# Fitting an antibody to the strands of a small fungal protein

The site posed a problem of mixed chemistry. Its β-strands displayed greasy isoleucines close to a charged arginine and glutamate, with polar loops at the edges. A binder had to cover the nonpolar surface while offering partners to any polar groups it pulled out of water.

The target was a small secreted protein from Lasiosphaeriaceae, or possibly one domain of it: MFLNPAIVAAFTLASSTFASLTTAADPDQLAKRFDGTCRIIKDSLWHYIVTIPGDGHPGCGGALLDNIRGTGYQPQNWGAGPLSNGGCETSFALPAGSADAVNRGFQAAFGGTAGC

The starting binder was an antibody Fv: VH: DVQLQESGPSLVKPSQTLSLTCSVTGDSNRFVVLSWIRKFPGNRLEYMGYVLYSGFAYYNPSLKSRISITRDTSKNQYYLDLNSVTTEDTATYYCANTVGDYWGQGTLVTVSA VL: DIVLTQSPATLSVTPGNSVSLSCRASQSVGKGLHWYQQKSHESPRLLIKYISTLNSGIPSRFSGSGSGTDFTLSINSVETEDFGMYFCQQNKDGTETFGGGTKLEIK

Folding the sequences together gives this model.
């Protein structure tokens, strides 16, 4: 759950859900939640597939990558690409037990949870 | 504009290997997950497996002993190999990124003596 | 393995009436449950992702609901273009499976 007023304010200036006239609340932006989705294939490394609902452009996912690195983890085999529906699909590998770092990185980047 | 297209043989004999190629064309789209799905006569779908951008592949356990899914990023191509086929492998084969709703047109492969 | 059981196998409906299609999972799939439509001689298309999120371009007469192991696709006021096969699919973690499908046909 994204509850940080500073983060909400930053998103509200560029986003929705929750906002002069120049920043009129767009229902889509107000309803926009930066919660992602997370799939984990647990092998010797944990392989993550994480989606980001509002980051669907070429080269997407960089904010997630940077913020996971900010937790002290180095994602291996990073891949990212836009989805036709406006989201971003990412994949990468981390050591077993790394789910909290992925969720913290997602929170730092987007204010929500990846749901790992 | 992104397109997927399956190619390969339409007829394969029992005990042989079925080999298919998925070619991805269009703007610089790059699939993180590329899946193979097949539709049997009688309209049942089976998810065969996928390959991640890294080359890591996951397979349906029912196929694990016979299947290989790989990719060549320089050609933007993805491959399905299914060994030791029987007539029960007759199906229409699709490549897809299902979360992004990208599908090939499908290719019918018949396994017959 | 997670098994998805769809019911009924065939559903006959007069256009204009509403229907519900059931998908039951053998174990919890969390939010990783999706619905696809496939018409004759076409590729599947995504209708509903993550239980209840309507995919872009899908008419609002389609909706999804459910949780845990029990899921429903609803079609309000079925139109003639809606006839065909409907599949649920799970992708909760590394495993993925399709349900057996429900054929929606004209009564």
């Amino acid at each position: 759950m994204f509850l940080n007023p500073a983060i909400v304010a930053a998103f509200t200036l560029a986003s929705s859900t929750f906002a002069s006239l120049t920043t009129a609340a767009d229902p889509d932006q107000l309803a926009k939640r930066f919660d992602g989705t997370c799939r984990i294939i647990k092998d010797s490394l944990w392989h993550y597939i994480v989606t980001i609902p509002g980051d669907g452009h070429p080269g997407c996912g960089g904010a997630l990558l940077d913020n996971i690195r900010g937790t002290g983890y180095q994602p291996q085999n990073w891949g990212a690409g836009p989805l036709s529906n406006g989201g971003c699909e990412t994949s990468f590998a981390l050591p077993a037990g790394s789910a909290d770092a992925v969720n913290r990185g997602f929170q730092a980047a987007f204010g929500g949870t990846a749901g790992c | 504009d992104v397109q997927l297209q399956e190619s390969g043989p339409s007829l394969v004999k029992p005990s042989q290997t079925l080999s298919l190629t998925c070619s991805v064309t269009g703007d610089s789209n790059r699939f993180v997950v590329l899946s193979w799905i097949r539709k049997f006569p009688g309209n049942r779908l089976e998810y065969m497996g996928y390959v991640l951008y890294s080359g890591f592949a996951y397979y349906n356990p029912s196929l694990k002993s016979r299947i290989s899914i790989t990719r060549d990023t320089s050609k933007n191509q993805y491959y399905l190999d299914l060994n030791s086929v029987t007539t029960e492998d007759t199906a229409t084969y699709y490549c897809a990124n299902t979360v992004g709703d990208y599908w090939g047109q499908g290719t019918l492969v018949t396994v017959s003596a | 393995d997670i098994v998805l059981t769809q019911s009924p196998a065939t559903l006959s409906v007069t256009p204009g009436n509403s229907v519900s299609l059931s998908c039951r999972a053998s174990q919890s799939v969390g939010k990783g449950l999706h619905w696809y439509q496939q018409k004759s001689h076409e590729s599947p298309r995504l209708l509903i992702k993550y239980i209840s999120t309507l995919n872009s371009g899908i008419p609002s007469r389609f909706s999804g609901s459910g949780s845990g192991t029990d899921f429903t696709l609803s079609i309000n006021s079925v139109e003639t273009e809606d006839f065909g096969m409907y599949f649920c699919q799970q992708n909760k973690d590394g495993t993925e499976t399709f349900g057996g499908g429900t054929k929606l046909e004209i009564k």

All structures were computed, and every verdict came from predicted interface quality, not from measured affinity.

Binder residues are marked HC (heavy chain) or LC (light chain), and unmarked residues belong to the target. Numbering runs sequentially along each chain instead of following an antibody scheme. A script chose each mutation and applied it to the current lead, the best design up to that point.

At the start, HC CDR-H1 and CDR-H2 lay across the strands, CDR-H3 reached Ser84, and LC CDR-L3 gathered around Arg39.

## The rim and the Ile49 patch

The first candidate, HC p.Ser54Gly, was a better predicted binder and became the current lead. The CDR-H2 serine had rested against Asn77, which the glycine only grazed. Elsewhere, HC Tyr58 reached Ile41 and HC Asp101 hydrogen-bonded to Ser84, while the bonds from HC Asn97 to Glu89 and from the HC Gly100 backbone to Ser84 disappeared. Glycine's lack of bulk and its backbone freedom may have let the loops settle differently.

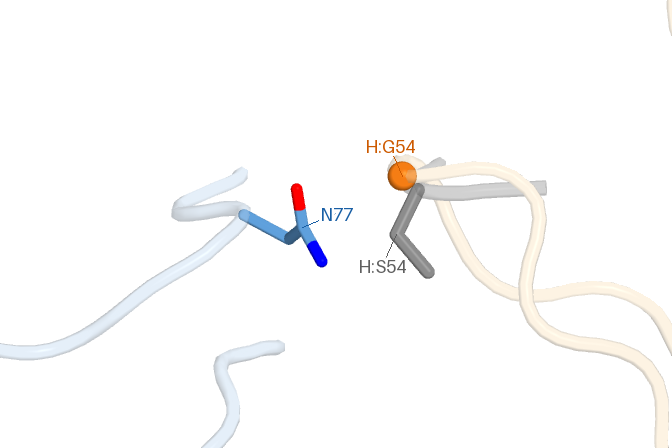
HC p.Ser54Gly beside target Asn77, with the old side chain in gray, the new one in orange and target residues in blue. These views use one predicted model apiece and draw its polar contacts as dashes; the description keeps to bonds found in a majority of the models.

With LC p.Tyr50Arg, predicted binding was essentially unchanged, and the current lead stood. The CDR-L2 tyrosine had both touched Thr37 and hydrogen-bonded to it, whereas arginine kept only the packing. That hydrogen bond apparently contributed little.

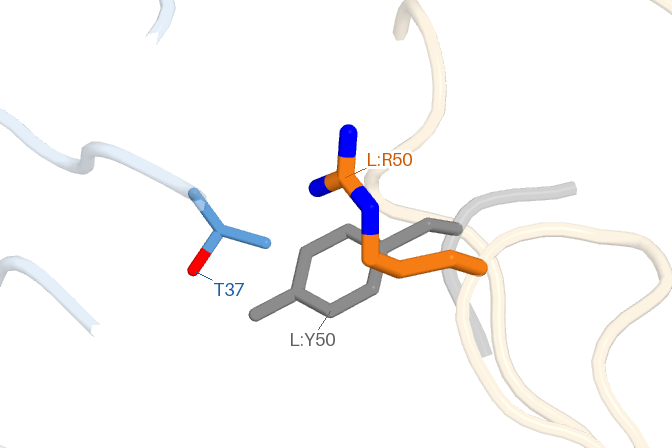
LC p.Tyr50Arg beside target Thr37.

HC p.Leu52Gly caused a large predicted loss. The CDR-H2 leucine had sat against His47 and Ile49, a natural place for a hydrophobic side chain. The glycine candidate could not be placed on the target with confidence, so its contacts were unknown, but removing the side chain plausibly left a hole in the interface.

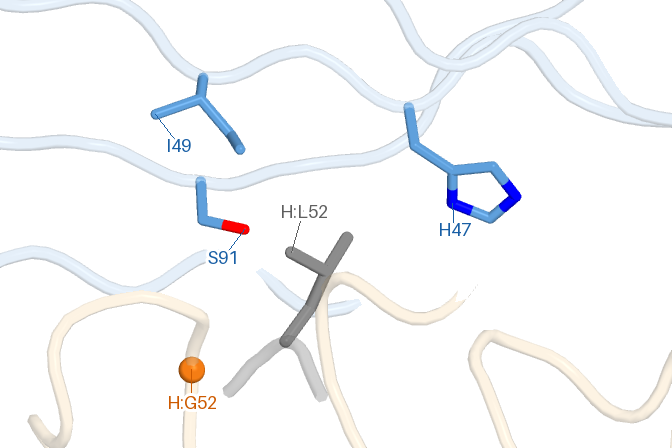
HC p.Leu52Gly with target His47, Ile49 and Ser91.

HC p.Arg30Met left computed binding about where it was and was not kept. In CDR-H1, the arginine had only brushed Ala80 and Pro82. Methionine settled against Pro82, a reasonable nonpolar pairing but perhaps too peripheral to matter.

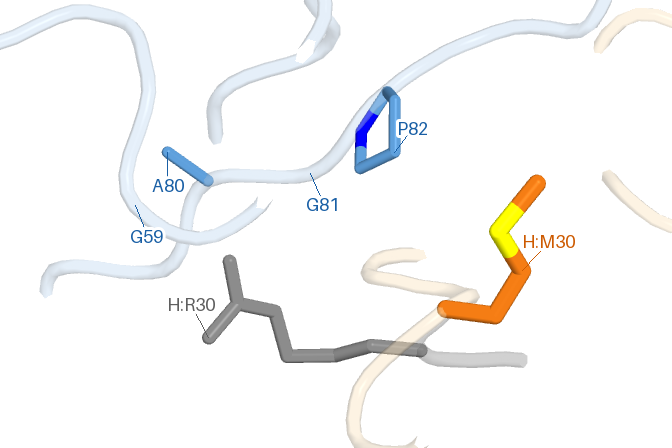
HC p.Arg30Met near target Ala80, Gly81 and Pro82.

## Around Arg39 and Ile41

Predicted affinity decreased with LC p.Asn91Ser. The CDR-L3 asparagine had lain against Arg39 and hydrogen-bonded to it through the backbone. Serine still touched the arginine but lost that bond. LC Asp93 lost its own backbone bond to Arg39, and the packing of LC Glu96 on Arg39 and HC Tyr58 on Ile41 went too. A side chain can evidently affect backbone bonds, probably by helping to set the shape of its loop.

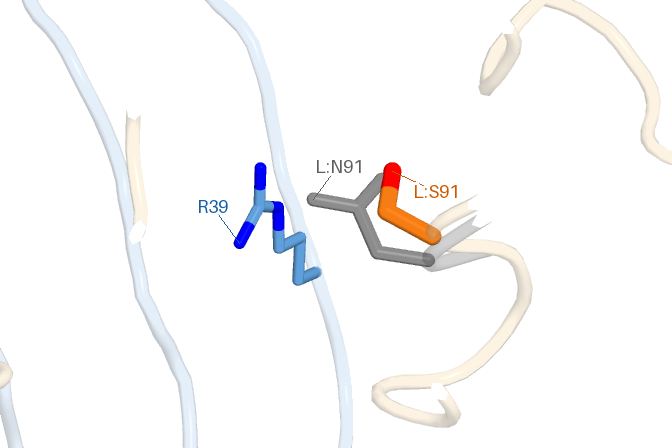
LC p.Asn91Ser beside target Arg39.

Computed binding went down sharply with HC p.Phe56Ser. The aromatic ring in CDR-H2 had spanned Ile41, Asp43 and His47, while serine scarcely reached His47. A new hydrogen bond from HC Tyr58 to His47 did not compensate, suggesting that this patch needed broad nonpolar cover.

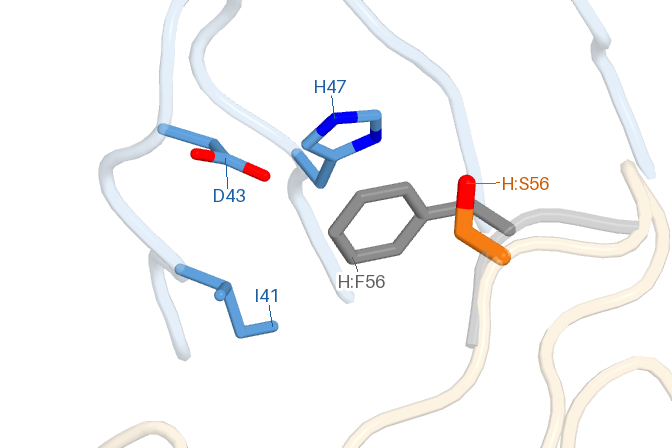
HC p.Phe56Ser with target Ile41, Asp43 and His47.

LC p.Gly94Trp produced a poorer predicted binder. The CDR-L3 glycine had hovered at the edge of Arg39, Ile40 and Ile41, and tryptophan made real contact with Ile41. That looked favorable on paper, so the contacts did not explain the loss. The bulky ring may have been awkward to accommodate.

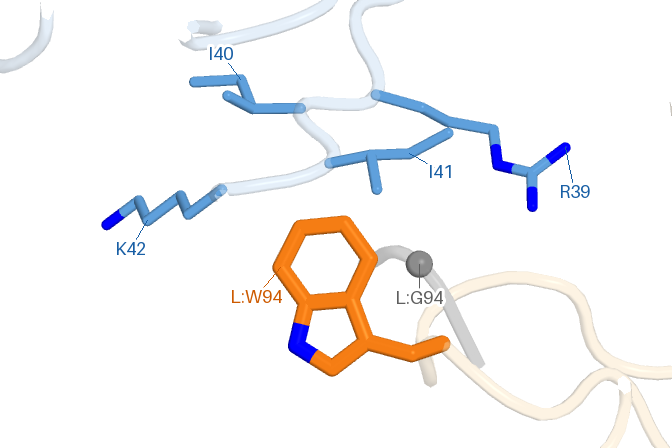
LC p.Gly94Trp with target Arg39, Ile40, Ile41 and Lys42.

LC p.Asp93Asn made no clear difference to predicted affinity, and the current lead stayed. Asparagine preserved the aspartate's backbone hydrogen bond to Arg39, although HC Asp101 stopped packing against Ser84. Despite the nearby arginine, shape seemed to matter more than negative charge at this CDR-L3 position.

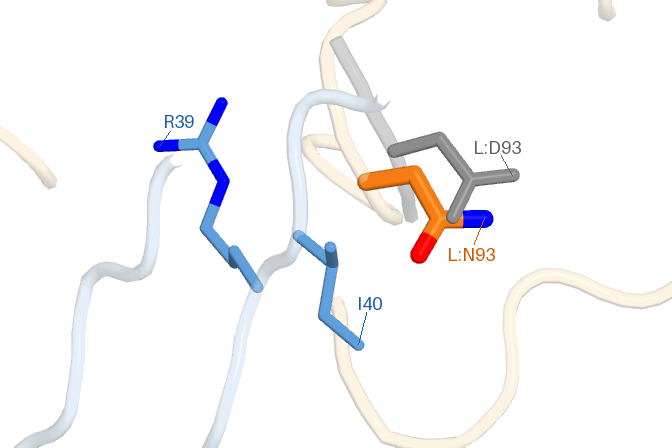
LC p.Asp93Asn beside target Arg39 and Ile40.

## Ser84 and the strand surface

Predicted binding was improved by HC p.Asp101Glu, and this candidate became the current lead. The CDR-H3 aspartate had packed against Ser84 and hydrogen-bonded to it, and glutamate retained just the bond. HC Leu52 also slipped off His47, and HC Val99 off Leu83. The longer side chain may have met the serine with better geometry, though the contacts alone did not account for the gain.

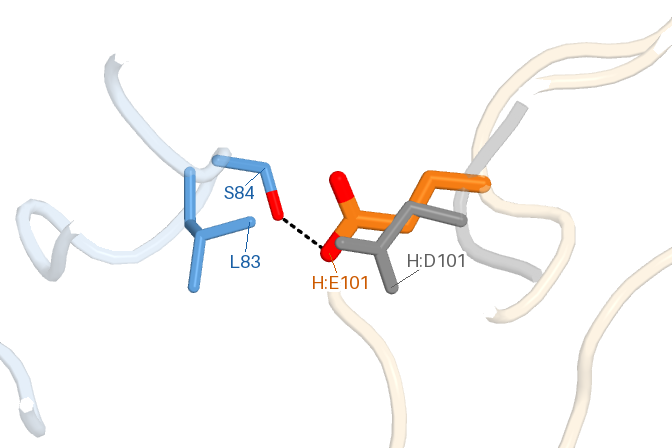
HC p.Asp101Glu near target Leu83 and Ser84.

After HC p.Arg30Thr, computed binding held roughly steady, so the mutation was dropped. Arginine had skimmed Ala80 and Gly81, and threonine skimmed only Gly81. Like the methionine result, this suggested a position with little stake in the interface.

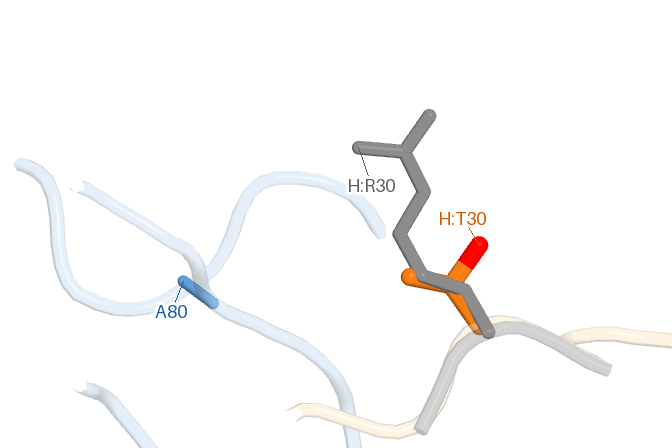
HC p.Arg30Thr near target Ala80.

LC p.Gly94Ser brought a predicted gain and was carried forward in the current lead. Where glycine had made only glancing contact with Arg39, Ile40 and Ile41, serine nestled against Ile41, and HC Leu52 regained His47. Tryptophan had reached the same isoleucine, so the likely advantage was filling the space without crowding it.

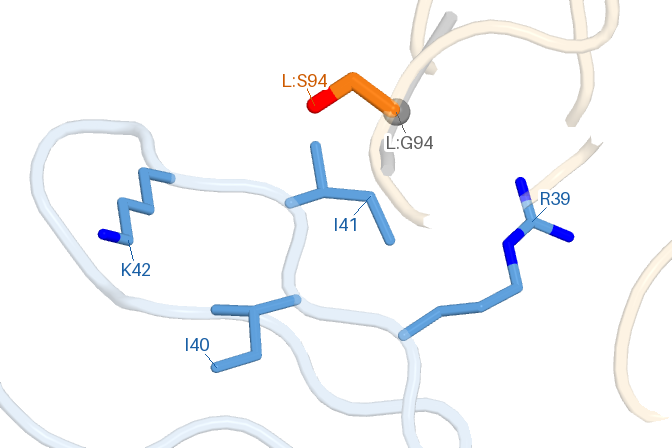
LC p.Gly94Ser with target Arg39, Ile40, Ile41 and Lys42.

HC p.Val32Lys reduced predicted binding. The CDR-H1 valine had fitted against Gly79, Ala80, Glu89, Thr90 and Ser91. Lysine lost Thr90 and formed no salt bridge with Glu89. HC Tyr50 and the LC Ser94 backbone gained contact with Arg39, but HC Leu52 left Ile49, and HC Phe56 and HC Tyr58 both left Ile41. The long, charged side chain probably disturbed the seating of the hydrophobic surface.

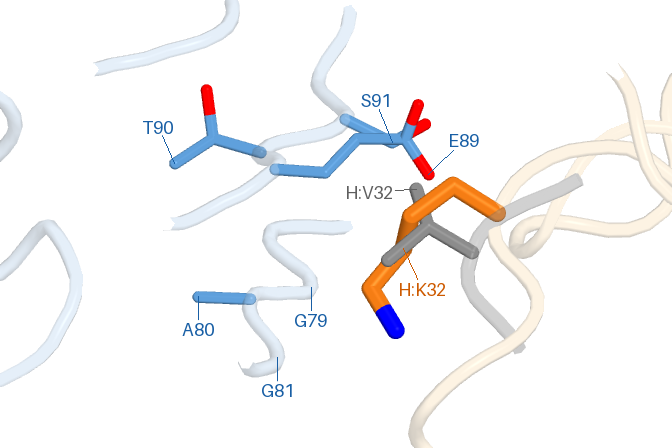
HC p.Val32Lys against target Gly79, Ala80, Glu89, Thr90 and Ser91.

## CDR-L3 and the neighboring HC loops

The candidate carrying LC p.Asp93Ser was a poorer predicted binder. In the current lead, the aspartate bonded to Arg39 through its own backbone and also hydrogen-bonded to the backbone of Ile40. Serine was left with only a faint touch on Arg39, which also lost its bond to HC Thr98 and its packing with LC Asn91.

New contacts, from HC Tyr50 to Arg39, LC Lys49 to Ser84 and LC Lys92 to the Gly115 backbone, did not make up the difference. Since asparagine had been tolerated, serine was perhaps too short to support this network.

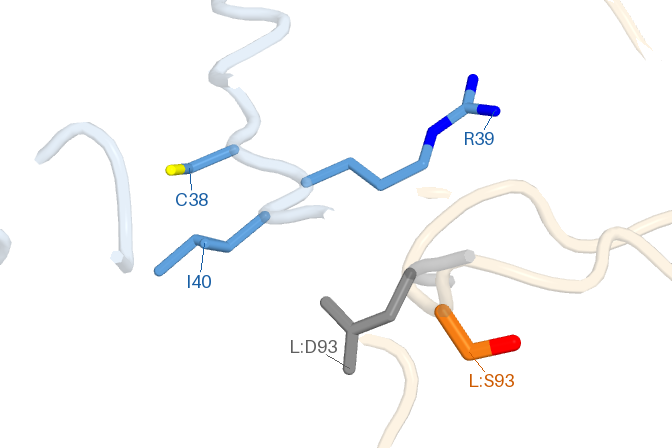
LC p.Asp93Ser beside target Cys38, Arg39 and Ile40.

Computed binding went down with HC p.Leu52Met. Leucine had contacted both His47 and Ile49, but methionine held only His47, while HC Thr98 picked up Glu89. Hydrophobicity alone seemed insufficient, and leucine's branched shape probably suited Ile49 better.

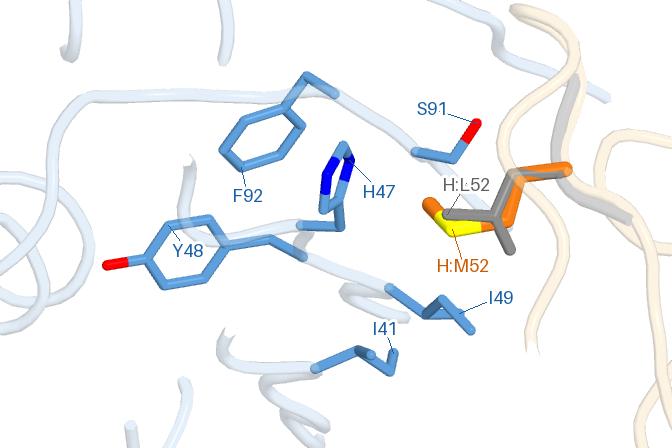
HC p.Leu52Met with target Ile41, His47, Ile49 and Ser91.

For LC p.Ser94His, predicted affinity decreased steeply. Serine's close contact with Ile41 gave way to a light touch on Ile40 and Ile41. HC Tyr58 also lost Ile41, and HC Thr98 lost its hydrogen bond to Arg39. Together with the tryptophan result, this pointed to a space poorly suited to rings.

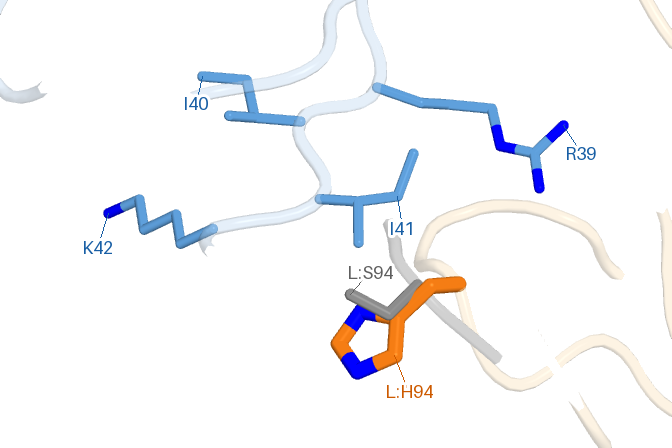
LC p.Ser94His with target Arg39, Ile40, Ile41 and Lys42.

LC p.Asn91Glu gave a predicted loss. Glutamate formed a salt bridge with Arg39 in place of asparagine's packing and backbone bond, but LC Asp93 and HC Thr98 lost their hydrogen bonds to that arginine. HC Thr98 bonded to Glu89 instead, and HC Glu101 packed against Ser84. As with serine here, disrupting the network around Arg39 appeared costly, and an added charge pair did not repay it.

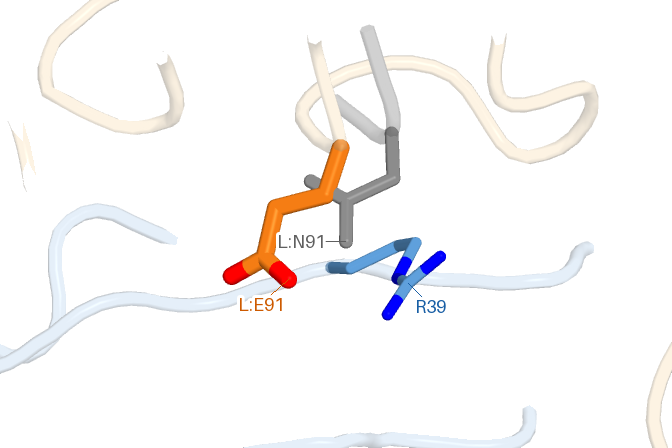
LC p.Asn91Glu beside target Arg39.

Predicted binding was reduced by HC p.Gly54Arg. Glycine had hardly met Asn77, whereas arginine leaned on it and hydrogen-bonded to the Trp78 backbone. HC Tyr102 also gained Ser84. However, HC Leu52 lost His47, HC Tyr53 lost Trp78, and HC Thr98 lost its bond to Arg39. With glycine ahead of both serine and arginine, a side chain here seemed to gain local contact at its neighbors' expense.

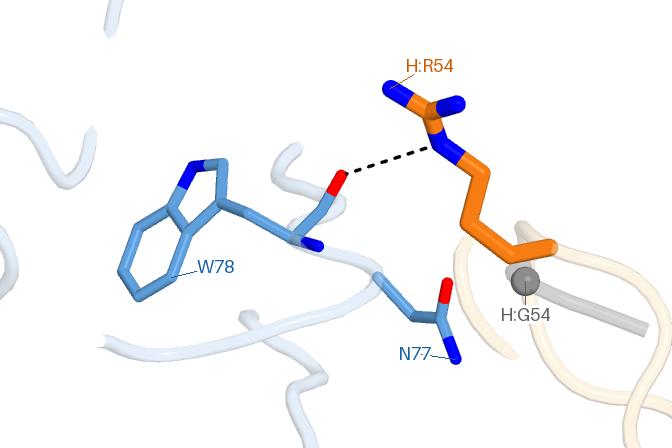
HC p.Gly54Arg beside target Asn77 and Trp78.

HC p.Ser28Lys had no appreciable effect on computed binding and was not adopted. Neither residue made lasting contact with the target, so this CDR-H1 position probably faced solvent.

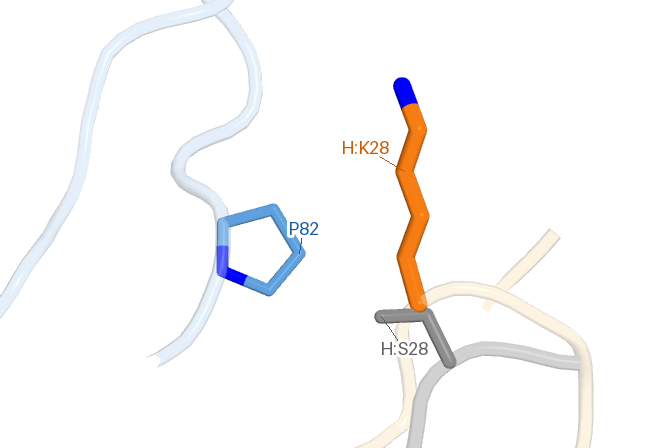
HC p.Ser28Lys near target Pro82.

## The assembled interface

The best design combined HC p.Ser54Gly, HC p.Asp101Glu and LC p.Gly94Ser. It was a far better predicted binder than the starting Fv, and its interface was modelled with confidence.

Its sequence was: VH: DVQLQESGPSLVKPSQTLSLTCSVTGDSNRFVVLSWIRKFPGNRLEYMGYVLYGGFAYYNPSLKSRISITRDTSKNQYYLDLNSVTTEDTATYYCANTVGEYWGQGTLVTVSA VL: DIVLTQSPATLSVTPGNSVSLSCRASQSVGKGLHWYQQKSHESPRLLIKYISTLNSGIPSRFSGSGSGTDFTLSINSVETEDFGMYFCQQNKDSTETFGGGTKLEIK

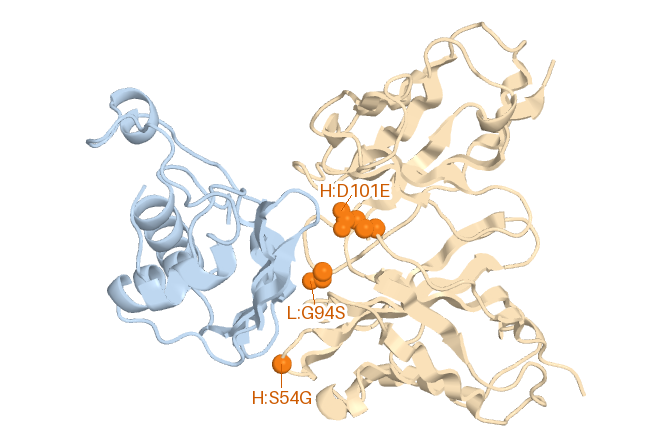
The whole final complex, with the target in pale blue, the binder in pale orange and side chains that differ from the start as orange spheres.

The predictions favored well-fitted hydrophobic cover over the strands. That meant branched HC Leu52 on His47 and Ile49, aromatic HC Phe56 across Ile41, Asp43 and His47, and compact HC Val32 against Ala80 and Thr90. HC Val33, HC Tyr53 and HC Tyr58 extended this surface, though they were never varied.

Around Arg39, the models favored an intact polar network, with asparagine at LC 91 and aspartate or asparagine at LC 93. A salt bridge from LC Glu96 and hydrogen bonds from HC Tyr50 and HC Thr98 completed it. At the edges, they preferred glycine at HC 54, a small serine at LC 94 beside Ile41, and glutamate at HC 101 to reach Ser84. HC 28, HC 30 and LC 50 tolerated the replacements tried.

The predictions argued against shrinking the hydrophobic anchors, placing rings at LC 94, and putting long, charged side chains at HC 32, HC 54 or LC 91, where new contacts came at the cost of established ones.